# Changing a minibinder against a CULT domain-containing protein

Our target was a CULT domain-containing protein: MCLPINNWNLQFTVLLSIIIITTKLSSEKTPTDYILCRQCGTDVASADSLANLHSPAAVSKTNESLFGLDEVYVQSLINPLHIKFNVVTVLESTCVTSARFWVSDHSWFPGYAWKPCTCSRCRQQLGWAFEPLVSADSLKIRASNKGFYTLILDNIISELVSDQLLIVPQTVTVR

Our starting minibinder was: DILLEILRRMLSEVDDRIEYEIDATKFYMLEYNSSRRKASEEERRRYDRAAARLIREGLERIEPLMEIRPRLVIMIEILE

Structure prediction before any mutation:
């Protein structure tokens, strides 16, 4: 009585290895962090929406570990009033625009027009919506799928970090 | 009438440009008001000077539009 050990054991070993790899990969997924309004705690964007979109106008850039991710670009941008904003870029946001016209003057991102974008709940300015000039008509109140948003880092907070502050008194700087 | 249509389009473009310049100024004033509260006294003076320049520059872009607008209105009224 002789069993074909090589073929049966190889198929079983391959199947078991695939199951172990897929379950291990699935069980090691980091929970999605959320970006919140620092003033009122309303959801502003998923961390999955973060994208590293570079502005040629940035006066400095840093790579930071933020929102459960490594290598998030933080860009320093200066407006015509000489006010400096440290921003991150996201593809989607719940922030609200209310103005009729997209502005093309002094855009930090060439080829894009912009509007201020405010918290949907408390109206704190969270950043700006950017829309390609060719599609930035007055009917749009949000950036399209070809647009994006900048969020002012000082006006947002990580949901995961915020939850840690509620549990234990901390003097740690929040980002 | 082709002339009347052209004049109405020009008036609409003038009005849109004026509103655009006003909105752009308002957007910078929102950023200014948001940031001024946390600024030092020296920073506030810098921001105030820059805001005055932006307002003046916006008014300079609006002024020729405000001169043309009433003439367009009169011409349209004559042809209607």
């Amino acid at each position: 009585m002789c069993l074909p050990i090589n073929n049966w054991n190889l198929q079983f070993t391959v199947l078991l290895s695939i199951i172990i790899i897929t379950t291990k990969l699935s069980s090691e997924k980091t929970p999605t962090d959320y970006i919140l309004c620092r003033q009122c705690g309303t959801d502003v964007a998923s961390a999955d929406s973060l994208a590293n979109l570079h502005s040629p106008a940035a006066v400095s850039k840093t790579n930071e570990s933020l929102f459960g991710l490594d290598e998030v670009y933080v860009q320093s941008l200066i407006n015509p009033l000489h006010i400096k904003f440290n921003v991150v870029t996201v593809l989607e946001s719940t922030c609200v625009t209310s103005a009729r016209f997209w502005v093309s003057d002094h855009s930090w991102f060439p080829g894009y027009a912009w509007k201020p974008c405010t918290c949907s709940r408390c109206r704190q300015q969270l950043g700006w919506a950017f829309e390609p000039l060719v599609s930035a008509d007055s009917l749009k109140i949000r950036a399209s799928n070809k647009g994006f948003y900048t969020l002012i880092l000082d006006n947002i907070i990580s949901e995961l970090v915020s939850d840690q502050l509620l549990i234990v008194p901390q003097t740690v700087t929040v980002r | 009438d082709i002339l009347l249509e052209i004049l109405r389009r020009m008036l609409s473009e003038v009005d849109d440009r004026i509103e655009y310049e006003i909105d752009a100024t308002k957007f910078y004033m929102l950023e200014y008001n948001s940031s001024r509260r946390k600024a030092s006294e020296e920073e506030r003076r810098r921001y105030d000077r820059a805001a005055a320049r932006l307002i003046r520059e916006g008014l300079e872009r609006i002024e020729p539009l405000m001169e043309i607008r009433p003439r367009l209105v009169i011409m349209i009224e004559i042809l209607e």

None of these binders was made or tested; all structures and binding effects were predicted.

## p.Tyr32Trp+p.Ser35Ala

The short version for p.Tyr32Trp+p.Ser35Ala: likely no real difference in binding. On the binder's first helix, Trp32 rested against target Leu81 as tyrosine had, and Ala35 kept serine's contact with target Ile83. These greasy partners apparently needed neither hydroxyl group. The starting sequence remained our working design.

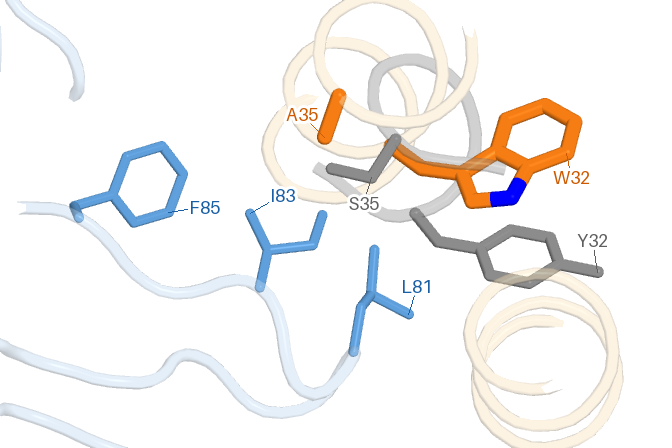
Here is p.Tyr32Trp+p.Ser35Ala, with old side chains gray, new ones orange, and target Leu81, Ile83 and Phe85 blue. Each close-up shows one of several predicted models, with close polar atoms joined by dashes; the text counts only contacts that most of the models share.

## p.Ala24Ser+p.Leu30Gln+p.Ala51His+p.Leu54Gln

The mutant p.Ala24Ser+p.Leu30Gln+p.Ala51His+p.Leu54Gln left us with a far weaker predicted binder, which could not be placed reliably on the target. Binder Ala24 had sat against target Val103 and binder Leu54 against target Leu81, while the other changed positions made only glancing contact. Making those nonpolar contacts polar may have hurt, and the changes were dropped.

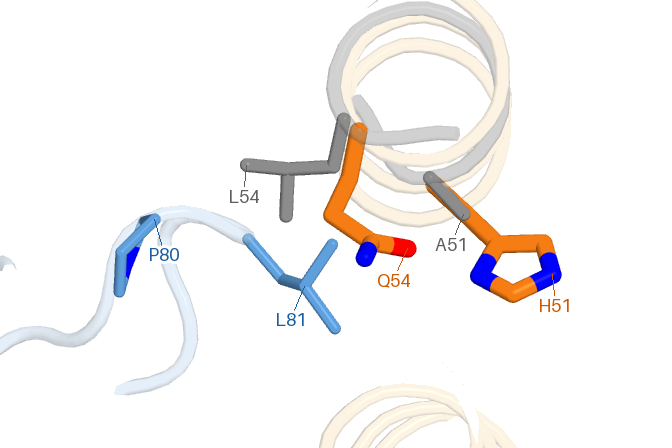
The changes p.Leu54Gln+p.Ala51His are overlaid on the earlier pose, beside target Pro80 and Leu81.

## p.Glu19Arg+p.Phe27Leu+p.Leu54Ala

Had p.Glu19Arg+p.Phe27Leu+p.Leu54Ala been made, binding would probably have been severely compromised. No trustworthy complex emerged, so we had only the old contacts to go on. Binder Glu19 had formed a salt bridge with target Arg100, which an arginine might repel. Binder Phe27 had covered target Ala99, Val103, Trp114 and Pro116, and both it and binder Leu54 became smaller. We could not separate these effects, and kept none of the changes.

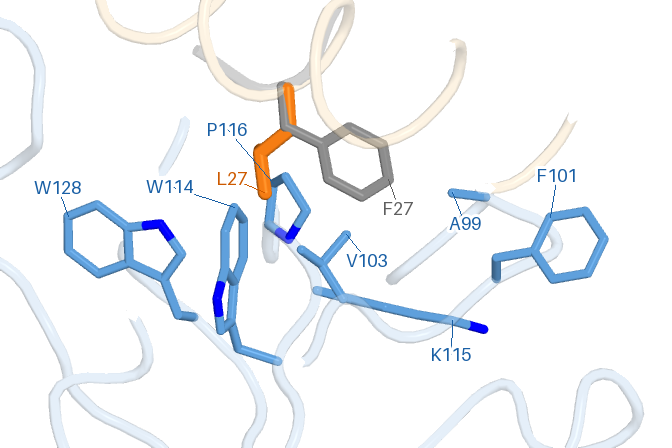
Here p.Phe27Leu is superimposed on the earlier pose, among target Ala99, Val103, Trp114 and Pro116.

## p.Glu31Ala+p.Leu54Ile

In brief, p.Glu31Ala+p.Leu54Ile likely meant much worse binding. The mutant had no dependable placement and was set aside. Binder Glu31 had hydrogen-bonded to target Asn79 and Trp128 while leaning on Phe85. Alanine's side chain cannot make such bonds, a plausible cause, although the differently branched binder Ile54 might also have fitted target Leu81 poorly.

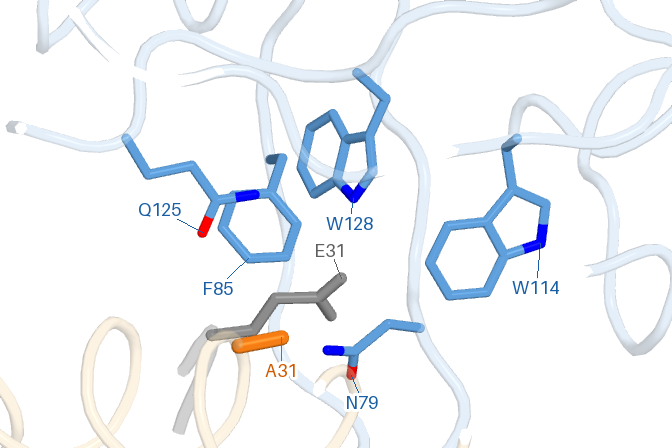
We see p.Glu31Ala on the earlier pose, with target Asn79, Phe85 and Trp128.

## p.Asp16Leu+p.Tyr20Glu+p.Arg46Phe+p.Leu54Ser

With p.Asp16Leu+p.Tyr20Glu+p.Arg46Phe+p.Leu54Ser, the binder came out far weaker in prediction. Its position was uncertain, and it went no further. Binder Asp16 had paired with target Arg100, and binder Tyr20 had lain against target Phe101 and Val103, hydrogen-bonding to Asp105 and the Ser104 backbone. Removing a salt bridge and putting an acid near target Asp105 could each have been costly.

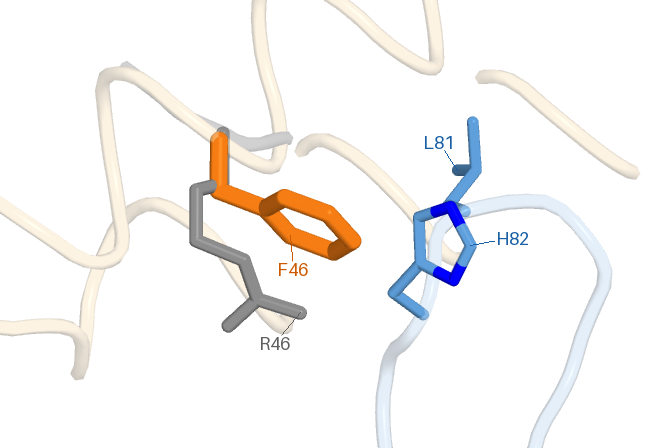
The change p.Arg46Phe is mapped onto the earlier pose, near target Leu81 and His82.

## p.Asp16Gly+p.Asp23Lys+p.Tyr28Ala+p.Leu54Phe

Making p.Asp16Gly+p.Asp23Lys+p.Tyr28Ala+p.Leu54Phe would probably have damaged binding badly. There was no convincing bound arrangement, and the working design stood. The binder gave up acids near target Arg100, along with the ring that had met target Pro80 and Trp114. Glycine might also have loosened the first helix.

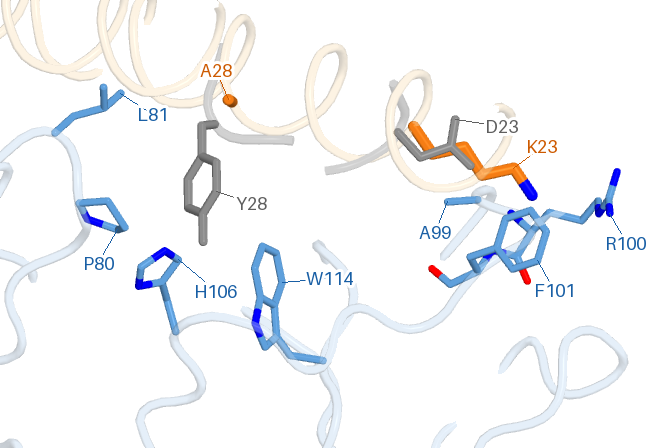
Here p.Tyr28Ala+p.Asp23Lys is overlaid on the earlier pose, with target Pro80, Arg100, Phe101 and Trp114.

## p.Arg17Asn+p.Tyr20Leu+p.Tyr47Val+p.Ala51Gln

The short version for p.Arg17Asn+p.Tyr20Leu+p.Tyr47Val+p.Ala51Gln: likely far worse binding. This mutant also lacked a reliable fit and was discarded. Leucine could not supply the side-chain hydrogen bonds of binder Tyr20, and valine had less reach than binder Tyr47, which had touched target His82 and Ile83. Those losses seemed likelier causes than the marginal binder positions 17 and 51.

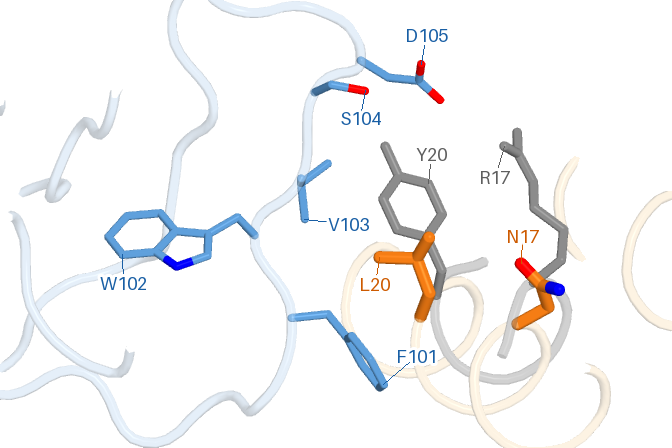
This view shows p.Tyr20Leu+p.Arg17Asn with target Phe101 through Asp105.

## p.Arg17Tyr+p.Glu19Ala

The pair p.Arg17Tyr+p.Glu19Ala left predicted binding about as good as before. Binder Tyr17 lost arginine's faint contact with target Asp105. Binder Ala19 still touched target Phe101 but could not bridge to Arg100. That salt bridge therefore looked dispensable here, perhaps because binder Asp16 could pair with the same arginine. We stayed with the starting design.

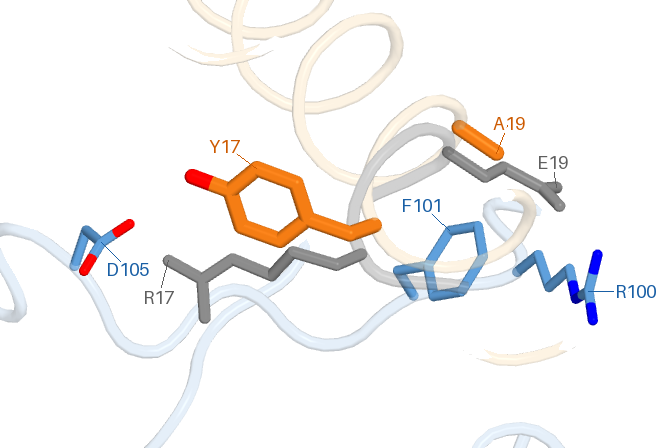
The changes p.Glu19Ala+p.Arg17Tyr appear with target Arg100, Phe101 and Asp105.

## p.Arg53Glu+p.Glu67Ile+p.Arg69Ser+p.Ile78Ala

Had p.Arg53Glu+p.Glu67Ile+p.Arg69Ser+p.Ile78Ala been made, binding would probably have been largely untouched. All lay on the binder's second helix. Of the old residues, only Arg53 even grazed the target, at His82, and no replacement made lasting contact, which presumably explained the indifference. They were not carried forward.

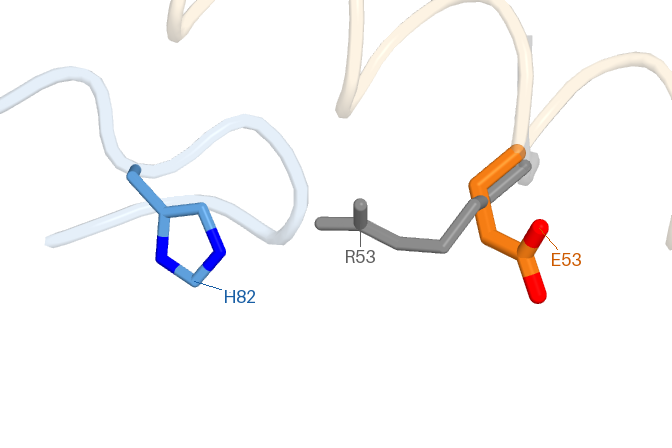
Here is p.Arg53Glu beside target His82.

## p.Tyr28Phe+p.Glu31Asp

In brief, p.Tyr28Phe+p.Glu31Asp likely meant better binding. Binder Phe28 kept target Pro80 and Trp114 as neighbours and added Leu81 and His106. The shorter binder Asp31 retained its hydrogen bond to target Asn79 and its contact with Phe85, but bonded to Gln125 in place of Trp128. A less polar ring may have suited that largely hydrophobic patch, or the shorter acid may have fitted better. Both changes entered the working design.

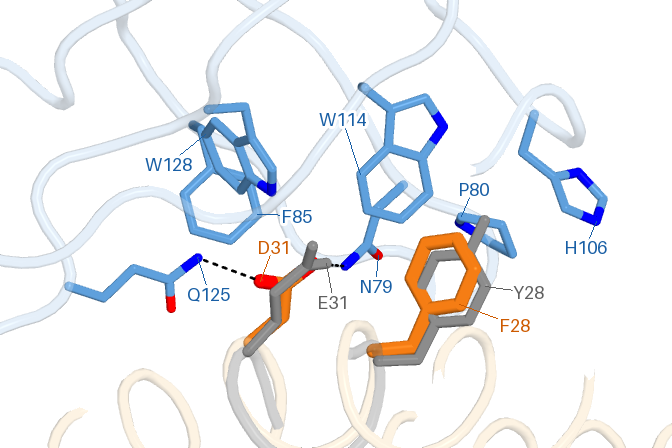
We see p.Glu31Asp+p.Tyr28Phe among target Asn79, Pro80, His106, Trp114, Gln125 and Trp128.

## p.Phe27Ala+p.Arg49Glu+p.Glu60Ala

The mutant p.Phe27Ala+p.Arg49Glu+p.Glu60Ala gave us a stronger predicted binder. Binder Ala27 still met target Trp114 and Pro116, though no longer Ala99 or Val103. Meanwhile binder Glu19 settled against target Arg100, binder Asp23 reached target Ala99, and binder Tyr20 gained a hydrogen bond to the target's Asp105 backbone. Removing the ring may have let the helix seat better, although the noncontacting changes at binder positions 49 and 60 could have contributed. This became the working design.

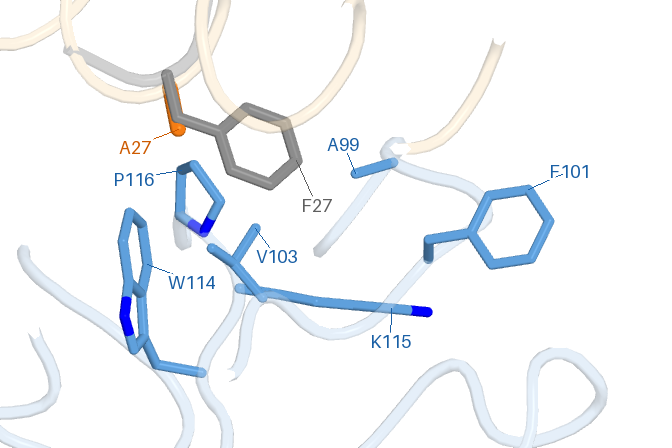
The change p.Phe27Ala is shown with target Ala99, Val103, Trp114 and Pro116.

## p.Asp23Ile+p.Tyr47Asn+p.Leu54Val

Introducing p.Asp23Ile+p.Tyr47Asn+p.Leu54Val would probably have compromised binding. Binder Asp23 had hydrogen-bonded to the backbone of target Arg100 and Phe101, whereas isoleucine merely rested against them. Binder Asn47 and Val54, though smaller, still reached target Ile83 and Leu81, respectively. The missing backbone bonds offered a reasonable, unproven explanation, and the mutant was dropped.

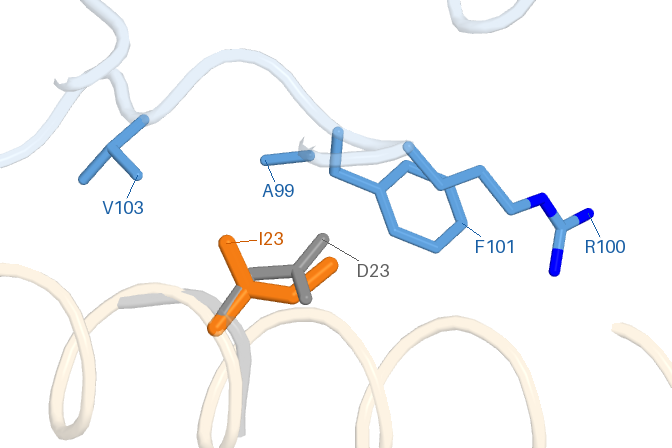
Here p.Asp23Ile appears with target Ala99, Arg100, Phe101 and Val103.

## p.Leu30His+p.Ser35Leu

The short version for p.Leu30His+p.Ser35Leu: likely much worse binding. Locally, contacts grew: binder His30 touched target Pro116 and hydrogen-bonded to Gln125, and binder Leu35 reached target Phe85 as well as Ile83. Farther along, however, binder Tyr20 and Asp23 lost their respective bonds to the backbone of target Asp105 and Arg100. The new side chains may have shifted the helix, so that local gains came at a cost elsewhere. Neither was kept.

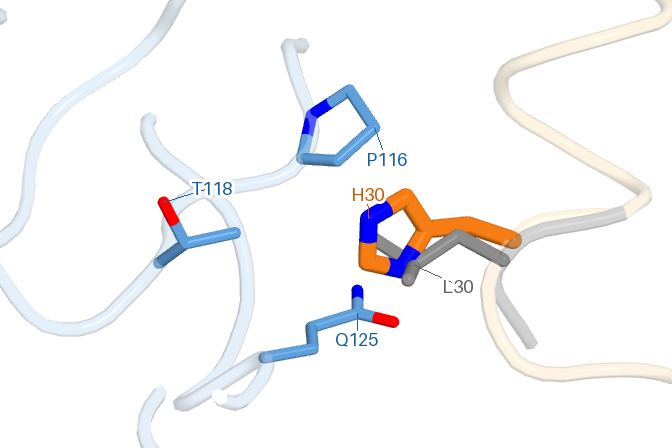
This view shows p.Leu30His with target Pro116, Thr118 and Gln125.

## p.Asp16Arg+p.Asp31Glu+p.Ser34Ala+p.Ala50Met

The combination p.Asp16Arg+p.Asp31Glu+p.Ser34Ala+p.Ala50Met left a far weaker binder, as modelled. At binder position 16, a like charge replaced the salt-bridge partner of target Arg100. Binder Glu31 returned to target Trp128, and neither it nor binder Ala34 kept a hydrogen bond to target Gln125. Binder Met50 added contact with target His82, but the polar losses apparently outweighed it. The working design was unchanged.

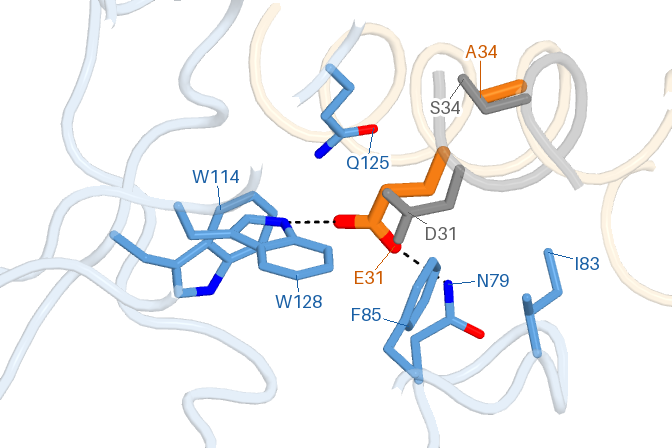
The changes p.Asp31Glu+p.Ser34Ala are drawn with target Asn79, Phe85, Gln125 and Trp128.

## p.Thr25Val+p.Ser35Asn+p.Arg46Ile+p.Met66Lys

Had p.Thr25Val+p.Ser35Asn+p.Arg46Ile+p.Met66Lys been made, binding would probably have improved. Binder Asn35 touched target Ile83 and Phe85, as leucine had, but also hydrogen-bonded to target Gln125, which lost its bond to binder Ser34. Binder Ile46 lay against target His82, which arginine had only brushed. Either could have helped; binder positions 25 and 66 made no lasting contact. The whole set joined the working design.

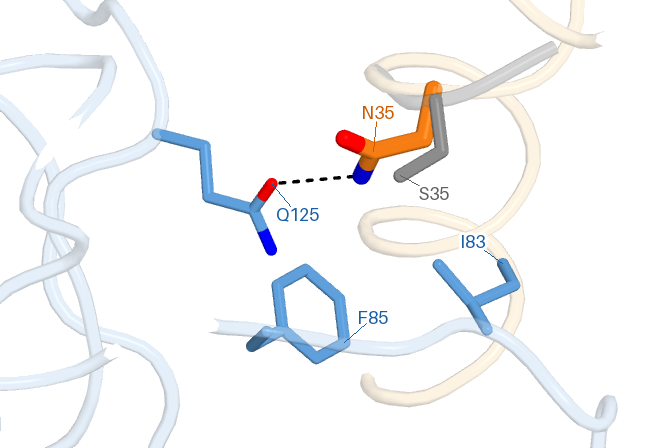
Here is p.Ser35Asn with target Ile83, Phe85 and Gln125.

## p.Ser34Gly+p.Tyr47Asn

In brief, p.Ser34Gly+p.Tyr47Asn likely meant worse binding. Binder Gly34 lost touch with target Gln125, and neighbouring binder Asn35 lost its hydrogen bond there. Binder Asn47 exchanged tyrosine's packing against target His82 and Ile83 for a bond to the Leu81 backbone. Even a new salt bridge from binder Lys38 to target Asp154 seemed insufficient compensation, and the mutant was set aside.

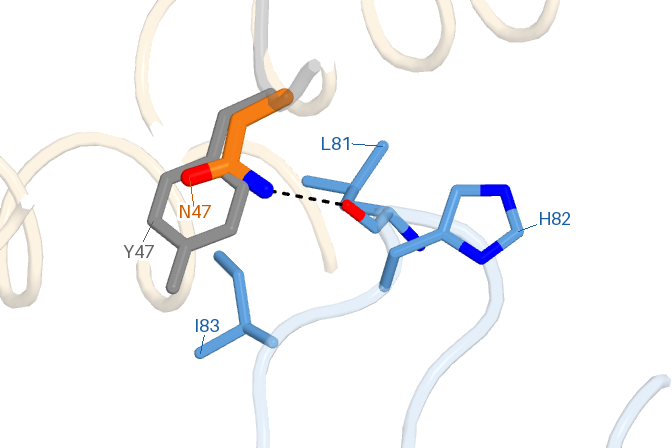
We see p.Tyr47Asn beside target Leu81, His82 and Ile83.

## p.Glu19Gln+p.Ala27Ile

The pair p.Glu19Gln+p.Ala27Ile left us with a weaker predicted binder. Binder Gln19 lost the salt bridge to target Arg100, though that loss had been tolerated earlier with alanine. Binder Ile27 still met target Trp114 and Pro116, but binder Tyr20 lost a hydrogen bond to target Ser104, and binder Asp23 its bonds to the target backbone. Renewed bulk at position 27 may have disturbed the helix's seating. Neither change was retained.

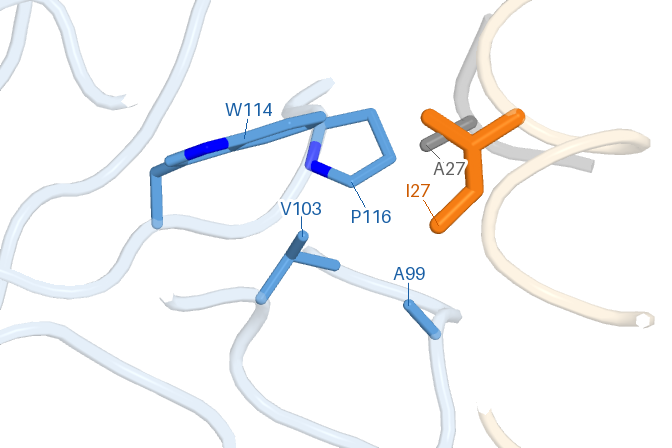
The change p.Ala27Ile appears among target Ala99, Val103, Trp114 and Pro116.

## The final design and what the predictions favored

The best design overall carried p.Thr25Val+p.Phe27Ala+p.Tyr28Phe+p.Glu31Asp+p.Ser35Asn+p.Arg46Ile+p.Arg49Glu+p.Glu60Ala+p.Met66Lys. It was predicted to bind far better than the start, with a confidently modelled interface.

Its sequence was: DILLEILRRMLSEVDDRIEYEIDAVKAFMLDYNSNRRKASEEERRIYDEAAARLIREGLARIEPLKEIRPRLVIMIEILE

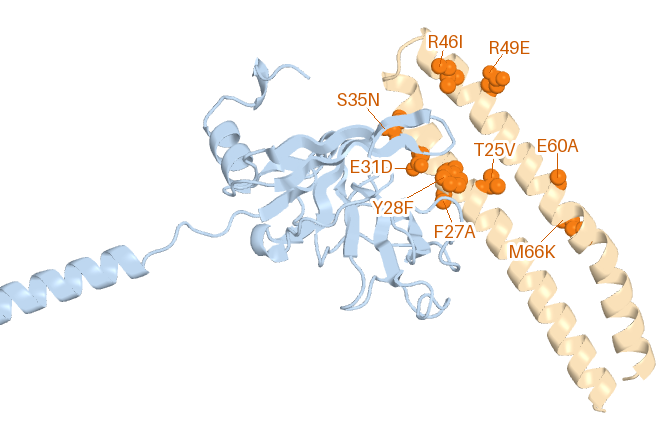
The whole final complex shows the target in pale blue, the binder in pale orange, and side chains that differ from the start as orange spheres.

So what did this target want? Along the binder's first helix, the predictions favored Asp16 to pair with target Arg100, Asp23 to bond to the nearby target backbone, and Tyr20 to combine aromatic packing with hydrogen bonds. They favored small residues at binder positions 24 and 27, and phenylalanine at 28 against target Pro80 and Trp114. Short polar side chains, binder Asp31 and Asn35, suited the region around target Asn79 and Gln125. On the second helix, binder Ile46, Tyr47, Ala50 and Leu54 provided largely nonpolar cover for target Leu81 through Ile83.

The predictions disfavored mutants that put positive charge near target Arg100, added bulk to binder Ala27, or replaced binder Tyr20, Tyr47 or Leu54. Because changes always came in groups, these preferences remained inferences. More broadly, the predictions favored preserving hydrogen bonds to the target backbone over gaining local contacts at their expense.